# A nanobody against archaeal ribosomal protein L7Ae

The surface of L7Ae covered by the starting nanobody ran from the N-terminal loop, across neighboring strands and a helix, to the C-terminal tail. It offered a mix of nonpolar side chains, charged groups and exposed backbone. All structures and binding outcomes here were predicted by a model, and experiments might show otherwise.

Target: MEVNMDLNADIPKEVVSKAYEAAAVASKTGKIKKGINEVTKAIERGVAKLVLVAKDVNPKEIVMHLPALCDEKDIILVPVPTKEELASNVGLNIPTSAVAIIQEGDSKQLIKEITAKLKK

Starting nanobody: QVQLQESGGGLVQAGGSLRLSCAASGRTSSIWIMGWFRQAPGKEREFVATVFPSYGTIVYADFVKGRFTLSRDNAKNMVYLQMNSLKPEDTAVYYCGAMLFGVRVKSVEKYDYWGQGTQVTVSS

Computed backbone of the complex, before any changes:
């Protein structure tokens, strides 16, 4: 009986959905940064509370630094399916590769739930 | 429900090379992160290298940067650690670990599954 291993395993859909909701809520009641450069700066400065990065970015070199940087700063990075879904959830009409929540606003409980699920 | 099997360890002279392999089986679709750790006698298990599969990002411990290269073969469900320019202080049992749904990839306590380890001995 063969067993498949998929090293590109997806984050559970419920975590992705909560991350999208957290970003949407923070965009309205808090503050977010959009785009790879602004997100990178927010992570480096230690002000990012949650980071969402699209998995369909091409070339991947554009975002490859983000997972290690987030891990170093103890910031949760949630991979999300597409740039288009990410953009629509934060009210943008163009594809968006990355979003950082820098002020939670009303998303604080959602972020706590995501943290508990991912950090155990 | 994840099993990890390391191989490729052995005895090598200083300056030599070894390639470690880790095969994963079972419910591997849940694996978020796979990484390499090592434990020398009398020391705590410590981080060596890991890969973030979704983005292809590889992170190395400071002590191995430049000498070790992590790679993977998705078709074979394998992760490899190519170790070059080996030194006696690299002598340790090397472990493959897997983390289900988590973060803090350098933290030993966050890994859910471990292999049995493979001994690497570097003689002077």
């Amino acid at each position: 009986m063969e067993v498949n291993m998929d090293l590109n395993a997806d984050i559970p859909k419920e975590v992705v959905s909560k991350a999208y909701e957290a970003a949407a809520v923070a965009s309205k009641t808090g503050k977010i940064k959009k785009g790879i450069n602004e997100v990178t700066k927010a992570i480096e400065r230690g002000v990012a509370k949650l980071v969402l990065v699209a998995k369909d970015v091409n070339p991947k070199e554009i975002v490859m630094h983000l997972p290690a940087l987030c891990d170093e700063k103890d910031i949760i990075l949630v991979p999300v399916p597409t740039k288009e879904e990410l953009a629509s959830n934060v009210g943008l009409n163009i594809p968006t590769s990355a979003v950082a929540i820098i002020q939670e606003g009303d998303s604080k409980q959602l972020i706590k739930e995501i943290t508990a699920k991912l950090k155990k | 429900q994840v099993q990890l099997q390391e191989s490729g360890g052995g005895l090598v002279q200083a300056g030599g090379s070894l390639r470690l392999s880790c095969a994963a089986s079972g419910r591997t679709s849940s694996i978020w992160i796979m990484g390499w750790f090592r434990q020398a006698p009398g020391k705590e298990r410590e981080f060596v290298a890991t890969v973030f599969p979704s983005y292809g990002t590889i992170v190395y411990a400071d002590f191995v940067k430049g000498r070790f290269t992590l790679s993977r073969d998705n078709a074979k469900n394998m992760v490899y650690l190519q170790m070059n320019s080996l030194k006696p202080e690299d002598t340790a049992v090397y472990y493959c670990g897997a983390m289900l749904f988590g973060v803090r990839v350098k933290s030993v306590e966050k890994y859910d599954y471990w292999g049995q380890g493979t001994q690497v001995t570097v003689s002077s």

Residues are numbered sequentially along each chain, not by an antibody scheme. Each trial was built on and compared with the incumbent, the best design so far.

## 1. Proline 53 to leucine

With proline 53 swapped to leucine in CDR2, the predicted bond with the target was stronger than in the starting design. Proline had rested against the target's Leu7, which leucine only grazed. Elsewhere, binder Ser29 gained a backbone hydrogen bond to target Asp10, while binder Val59 left target Ala68. Removing proline's backbone constraint may have mattered more than any side-chain contact. The swap was kept.

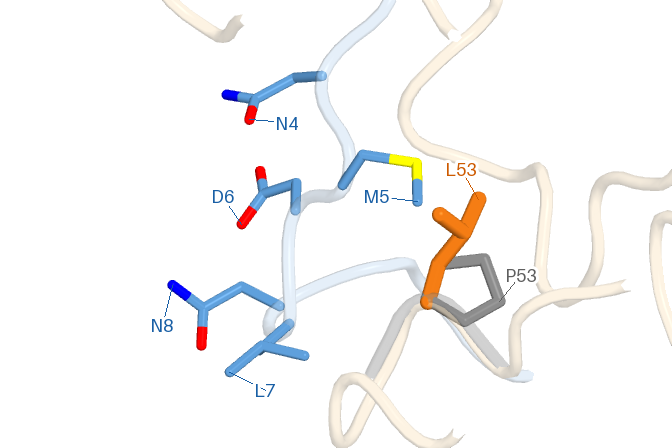
Proline 53 to leucine near target Met5, Leu7 and Asn8, with the old side chain gray, the new one orange and target residues blue. The close-ups each come from a single predicted structure, whose polar contacts are dashed; only those that persist from model to model count as bonds in the text.

## 2. Valine 103 to leucine

Valine 103 to leucine, in CDR3, was a predicted improvement. Valine had only brushed the target's Asp71, Ile76 and Leu118, whereas leucine settled against Asp74, Ile75 and Ile76, probably thanks to its longer reach. Binder Arg104 also gained a salt bridge to target Asp74, and binder Lys110 a backbone hydrogen bond to target Lys120. This became the incumbent.

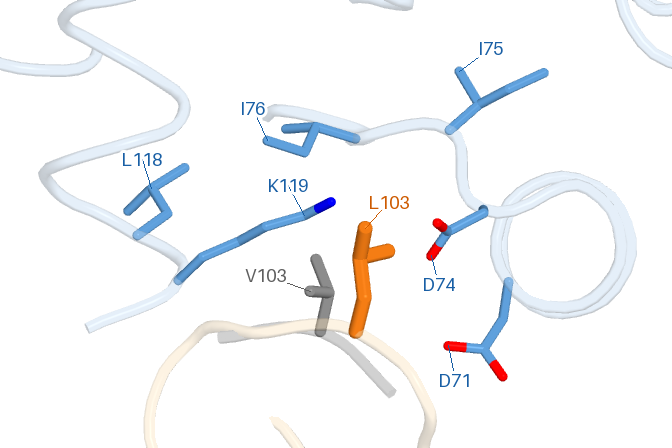
Valine 103 to leucine beside target Asp74, Ile75 and Ile76.

## 3. Phenylalanine 101 to leucine, arginine 104 to glycine

For phenylalanine 101 to leucine with arginine 104 to glycine, both in CDR3, the computed binding verdict was favorable. Leu101 held on to the target's Pro79 and Leu118 but gave up Ile11. Gly104 kept the backbone hydrogen bond to target Asp71 without the salt bridge to Asp74, which therefore seemed dispensable. Binder Trp32 gained target Leu77, though binder Phe52 and Thr57 lost some packing. Neither swap could be credited alone, and both were carried forward.

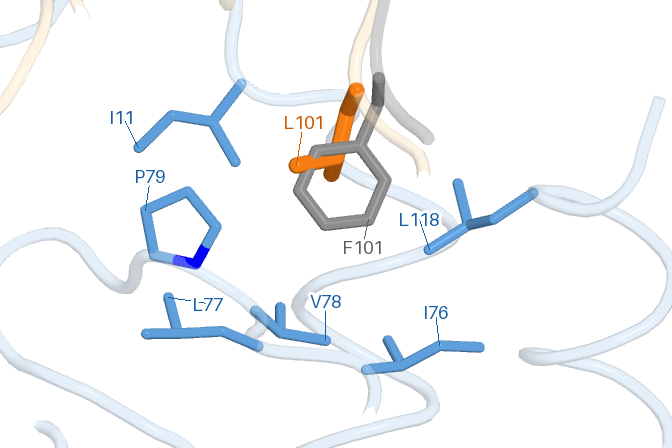
Phenylalanine 101 to leucine among target Ile11, Pro79 and Leu118.

## 4. Threonine 57 to lysine

The variant with threonine 57 to lysine, in CDR2, was predicted to bind the target far worse. Threonine had hydrogen-bonded to the backbone of target Met64, while lysine merely lay against Met64 and Ala68. A long, flexible side chain was probably a poor substitute for a short hydroxyl next to this helix. The incumbent stood.

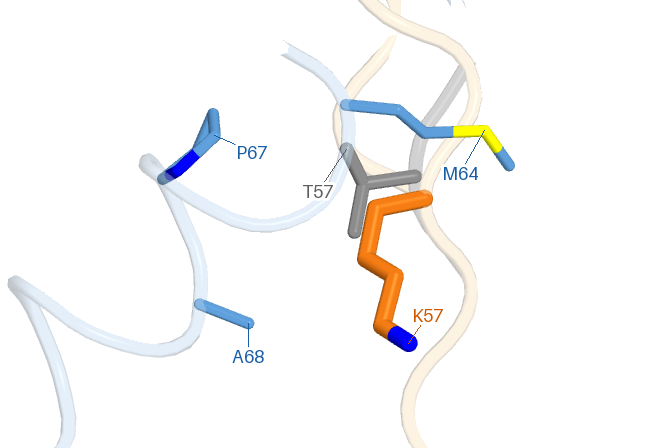
Threonine 57 to lysine beside target Met64, Pro67 and Ala68.

## 5. Isoleucine 33 to valine, tyrosine 55 to phenylalanine, leucine 100 to tyrosine

With isoleucine 33 to valine, tyrosine 55 to phenylalanine and leucine 100 to tyrosine, modelled engagement of the target intensified. Only position 55, in CDR2, made steady contact before or after. Phenylalanine gave up tyrosine's hydrogen bond to the backbone of target Val53, kept its packing with Val53, Lys55, Val63, Pro67 and Pro79, and added Leu77. This largely nonpolar pocket plausibly suited a plain ring, but the other swaps could have helped by shaping CDR1 and CDR3. All three entered the incumbent.

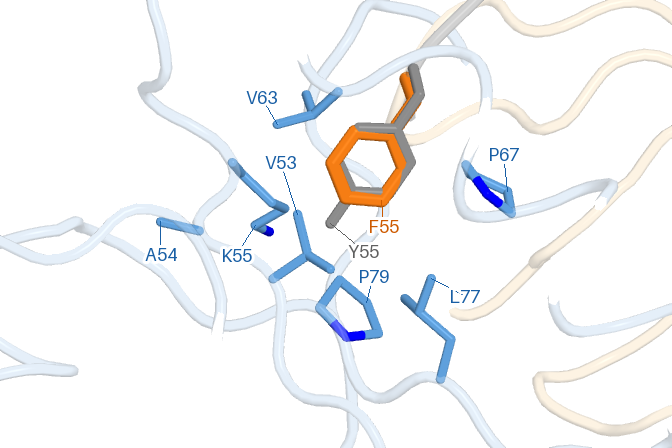
Tyrosine 55 to phenylalanine among target Val53, Val63, Pro67, Leu77 and Pro79.

## 6. Phenylalanine 52 to proline, threonine 57 to histidine, leucine 103 to isoleucine

Combining phenylalanine 52 to proline, threonine 57 to histidine and leucine 103 to isoleucine made the predicted bond far weaker than the incumbent's. The variant could not be placed reliably on the target. In the incumbent, these positions had covered target Pro67 and Ala68, hydrogen-bonded to Met64, and leaned on Asp74, Ile76 and Lys119, respectively. Any of the swaps could have been responsible, and none was kept.

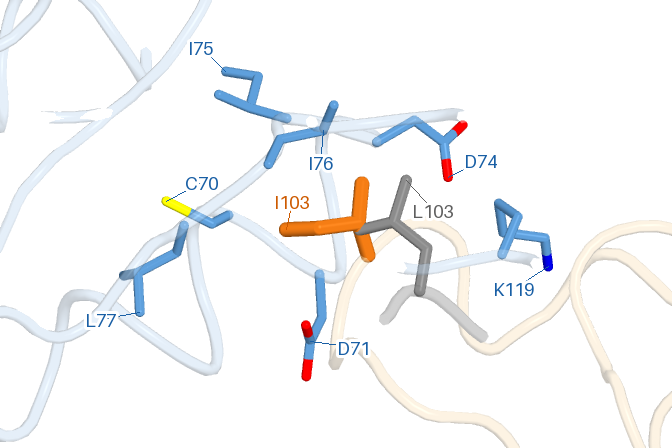
Leucine 103 to isoleucine near target Asp74, Ile76 and Lys119.

## 7. Serine 30 to arginine, glycine 56 to tryptophan, leucine 101 to methionine

Serine 30 to arginine, glycine 56 to tryptophan and leucine 101 to methionine were together a predicted setback. Arg30 reached target Pro12, where serine had skimmed Asp10. Trp56 only grazed target Met64, as glycine had, so its bulk bought no real packing. Met101 traded target Pro79 for Ile11, and binder Trp32 lost target Leu77. The contacts singled out no culprit, and the incumbent remained.

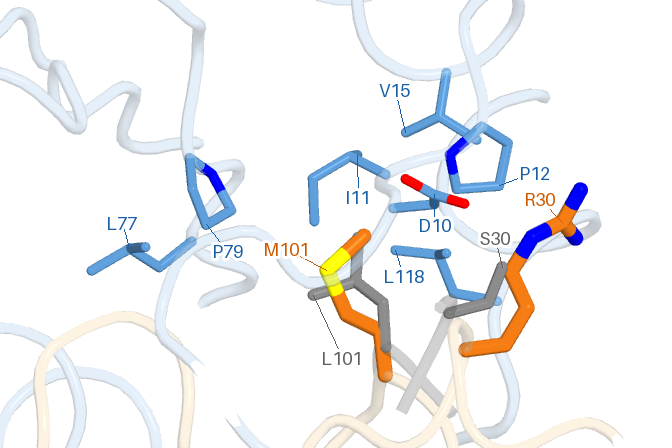
Leucine 101 to methionine and serine 30 to arginine near target Asp10, Ile11, Pro12, Pro79 and Leu118.

## 8. Phenylalanine 55 to valine

For phenylalanine 55 to valine, the computed verdict on binding was strongly unfavorable. Valine met only the target's Met64 and Pro67, abandoning Val53, Lys55, Val63, Leu77 and Pro79. It seemed too small to fill a pocket that both aromatic residues had occupied, so being nonpolar was not enough. Phenylalanine stayed.

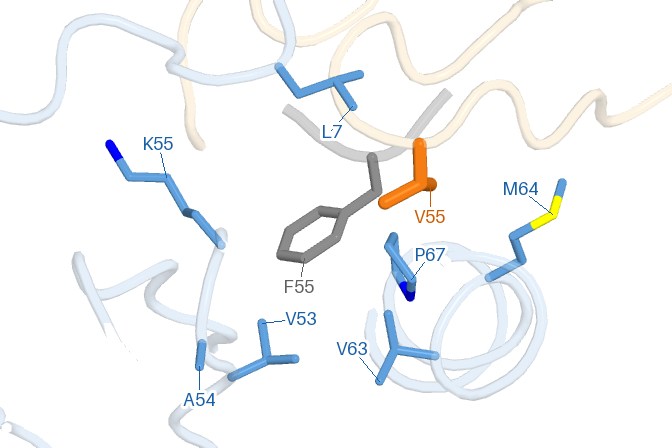
Phenylalanine 55 to valine near target Val53, Val63, Met64 and Pro67.

## 9. Serine 29 to phenylalanine, tryptophan 32 to isoleucine, leucine 103 to phenylalanine

The variant with serine 29 to phenylalanine, tryptophan 32 to isoleucine and leucine 103 to phenylalanine was expected to bind far worse. The pose shifted, and Phe29 met target Asp10 through its backbone. Ile32 touched target Ile11 in place of Leu77 and Pro79, while Phe103 exchanged target Lys119 for Asp71. Binder Leu101 also left Pro79. Uncovering that nonpolar strand may have been costly, but no swap was isolated, and all were dropped.

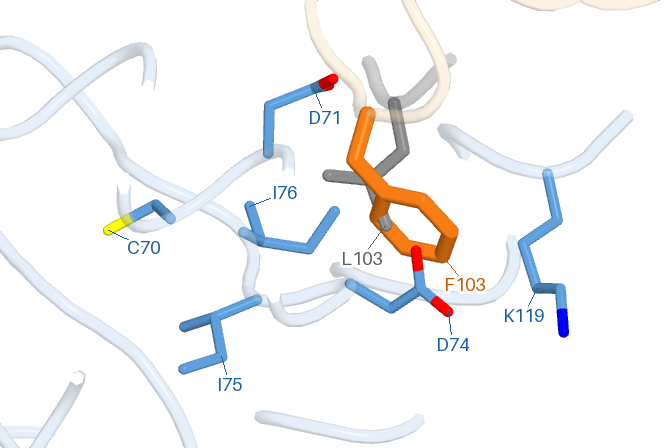
Leucine 103 to phenylalanine beside target Asp71, Asp74 and Ile76.

## 10. Phenylalanine 52 to lysine

After phenylalanine 52 to lysine, in CDR2, predicted engagement waned sharply. No trustworthy pose emerged. The ring had covered the target's Pro67 and Ala68, a nonpolar patch that presumably suited a charged side chain poorly, even with target Asp71 nearby. The incumbent held.

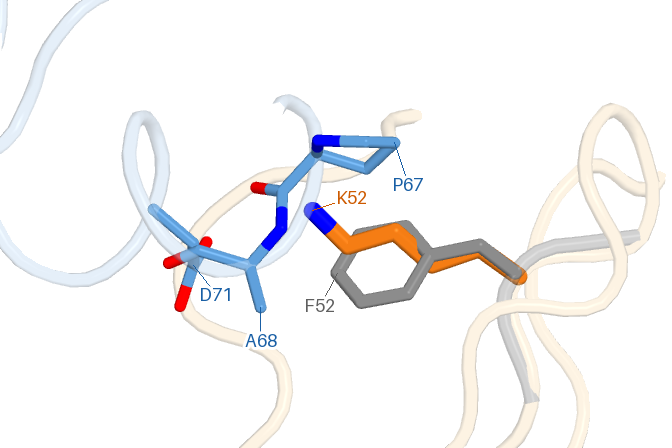
Phenylalanine 52 to lysine near target Pro67, Ala68 and Asp71, with the variant laid onto the earlier design's pose.

## 11. Leucine 53 to isoleucine

With leucine 53 to isoleucine, the modelled bond was about as strong as in the incumbent. Leucine had only brushed the target's Leu7 and Asn8, and isoleucine made no steady contact. This fitted the idea that the earlier gain here came from removing proline. Leucine was retained.

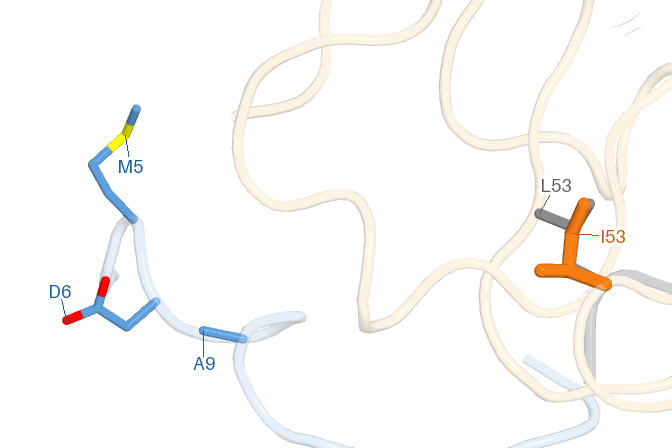
Leucine 53 to isoleucine near target Met5, Asp6 and Ala9.

## 12. Serine 29 to proline

Serine 29 to proline, in CDR1, was a wash for predicted binding. Serine's contact with target Asp10 gave way to a glancing one with Ala9. Meanwhile the binder's framework Asn77 met target Leu7 and hydrogen-bonded to its backbone, perhaps compensating. The swap was not adopted.

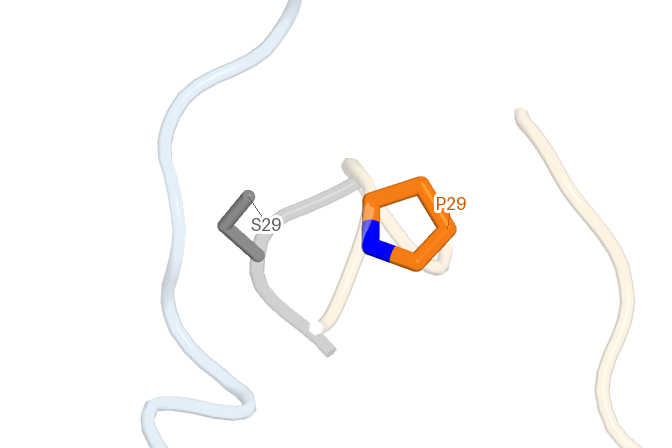
Serine 29 to proline, with the old binder laid onto the new pose and no target residue close enough to be drawn.

## 13. Serine 29 to glycine, leucine 101 to arginine

For serine 29 to glycine with leucine 101 to arginine, the computed binding verdict was neutral. The pose shifted, and Gly29 made a backbone hydrogen bond with target Asp10. Arg101 left target Pro79, stayed against Leu118, and reached Lys117 and Lys120 with hydrogen bonds involving backbone. These may have offset the lost packing, including that of binder Trp32 with target Leu77. The incumbent was unchanged.

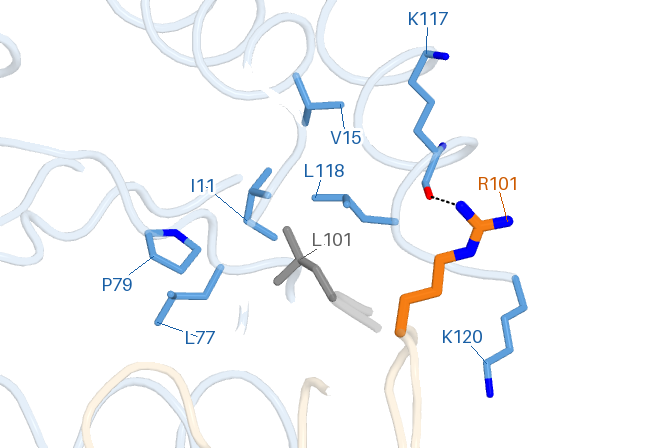
Leucine 101 to arginine near target Pro79, Lys117, Leu118 and Lys120.

## 14. Arginine 27 to tyrosine, phenylalanine 52 to tyrosine

The variant with arginine 27 to tyrosine and phenylalanine 52 to tyrosine was predicted to bind much worse. Position 27, in CDR1, had no steady contact either way. Tyr52 still covered the target's Pro67 and Ala68 and added a hydrogen bond to Asp71, while binder Leu101 moved from target Pro79 to Pro12. These contacts did not explain so large a loss. Neither swap was kept.

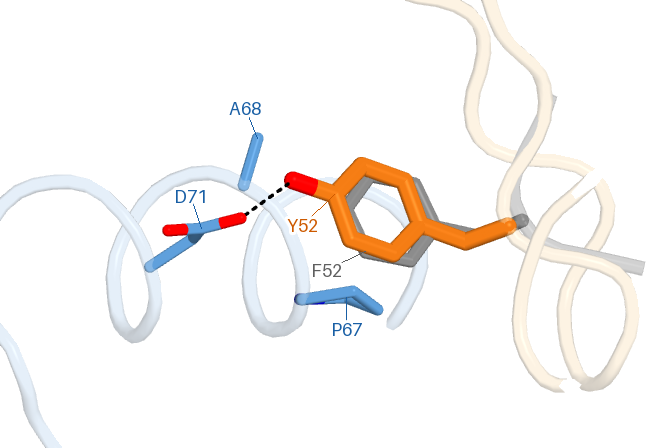
Phenylalanine 52 to tyrosine beside target Pro67, Ala68 and Asp71.

## 15. Glycine 26 to arginine, threonine 28 to glutamate

With glycine 26 to arginine and threonine 28 to glutamate, both in CDR1, modelled engagement persisted essentially unchanged. Arg26 skimmed target Met5, where glycine had made no steady contact, and Glu28 brushed target Asp10 instead of Asn4. Both were probably too peripheral for their charges to matter. The incumbent stayed.

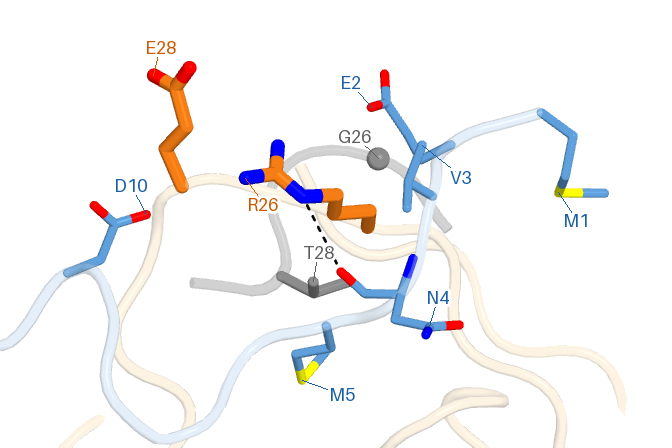
Glycine 26 to arginine and threonine 28 to glutamate near target Asn4, Met5 and Asp10.

## The resulting design

The best design came from trial 5, with a confidently modelled interface and far better predicted binding than the start. It carried Val33, Leu53, Phe55, Tyr100, Leu101, Leu103 and Gly104.

Final nanobody: QVQLQESGGGLVQAGGSLRLSCAASGRTSSIWVMGWFRQAPGKEREFVATVFLSFGTIVYADFVKGRFTLSRDNAKNMVYLQMNSLKPEDTAVYYCGAMYLGLGVKSVEKYDYWGQGTQVTVSS

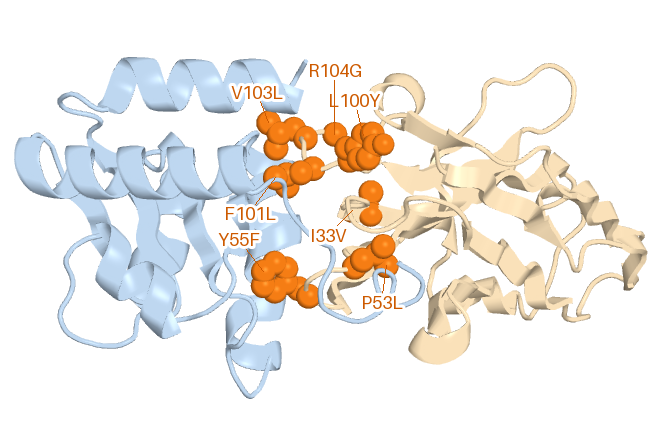
The final complex, with the target pale blue, the binder pale orange and side chains that differ from the start as orange spheres.

## What this target wants

The predictions favored a nonpolar center built on CDR2: an aromatic ring at binder position 55 in the pocket around target Val53, Val63, Pro67 and Pro79, phenylalanine at 52 over Pro67 and Ala68, and threonine at 57 bonding to the Met64 backbone. Binder Trp32 and Leu101 covered target Leu77, Pro79 and Leu118 between them, though their separate contributions were not established. In CDR3, leucine at 103 was preferred to valine beside target Ile76, and the backbone of 104 and 105 held target Asp71 without needing a salt bridge.

The predictions argued against shrinking 55 to valine, placing lysine at 52 or 57, or keeping proline at 53. Every variant that replaced Phe52 fared far worse, although only lysine was tried alone. Positions 26, 28 and 29 tolerated some changes but offered no predicted gain.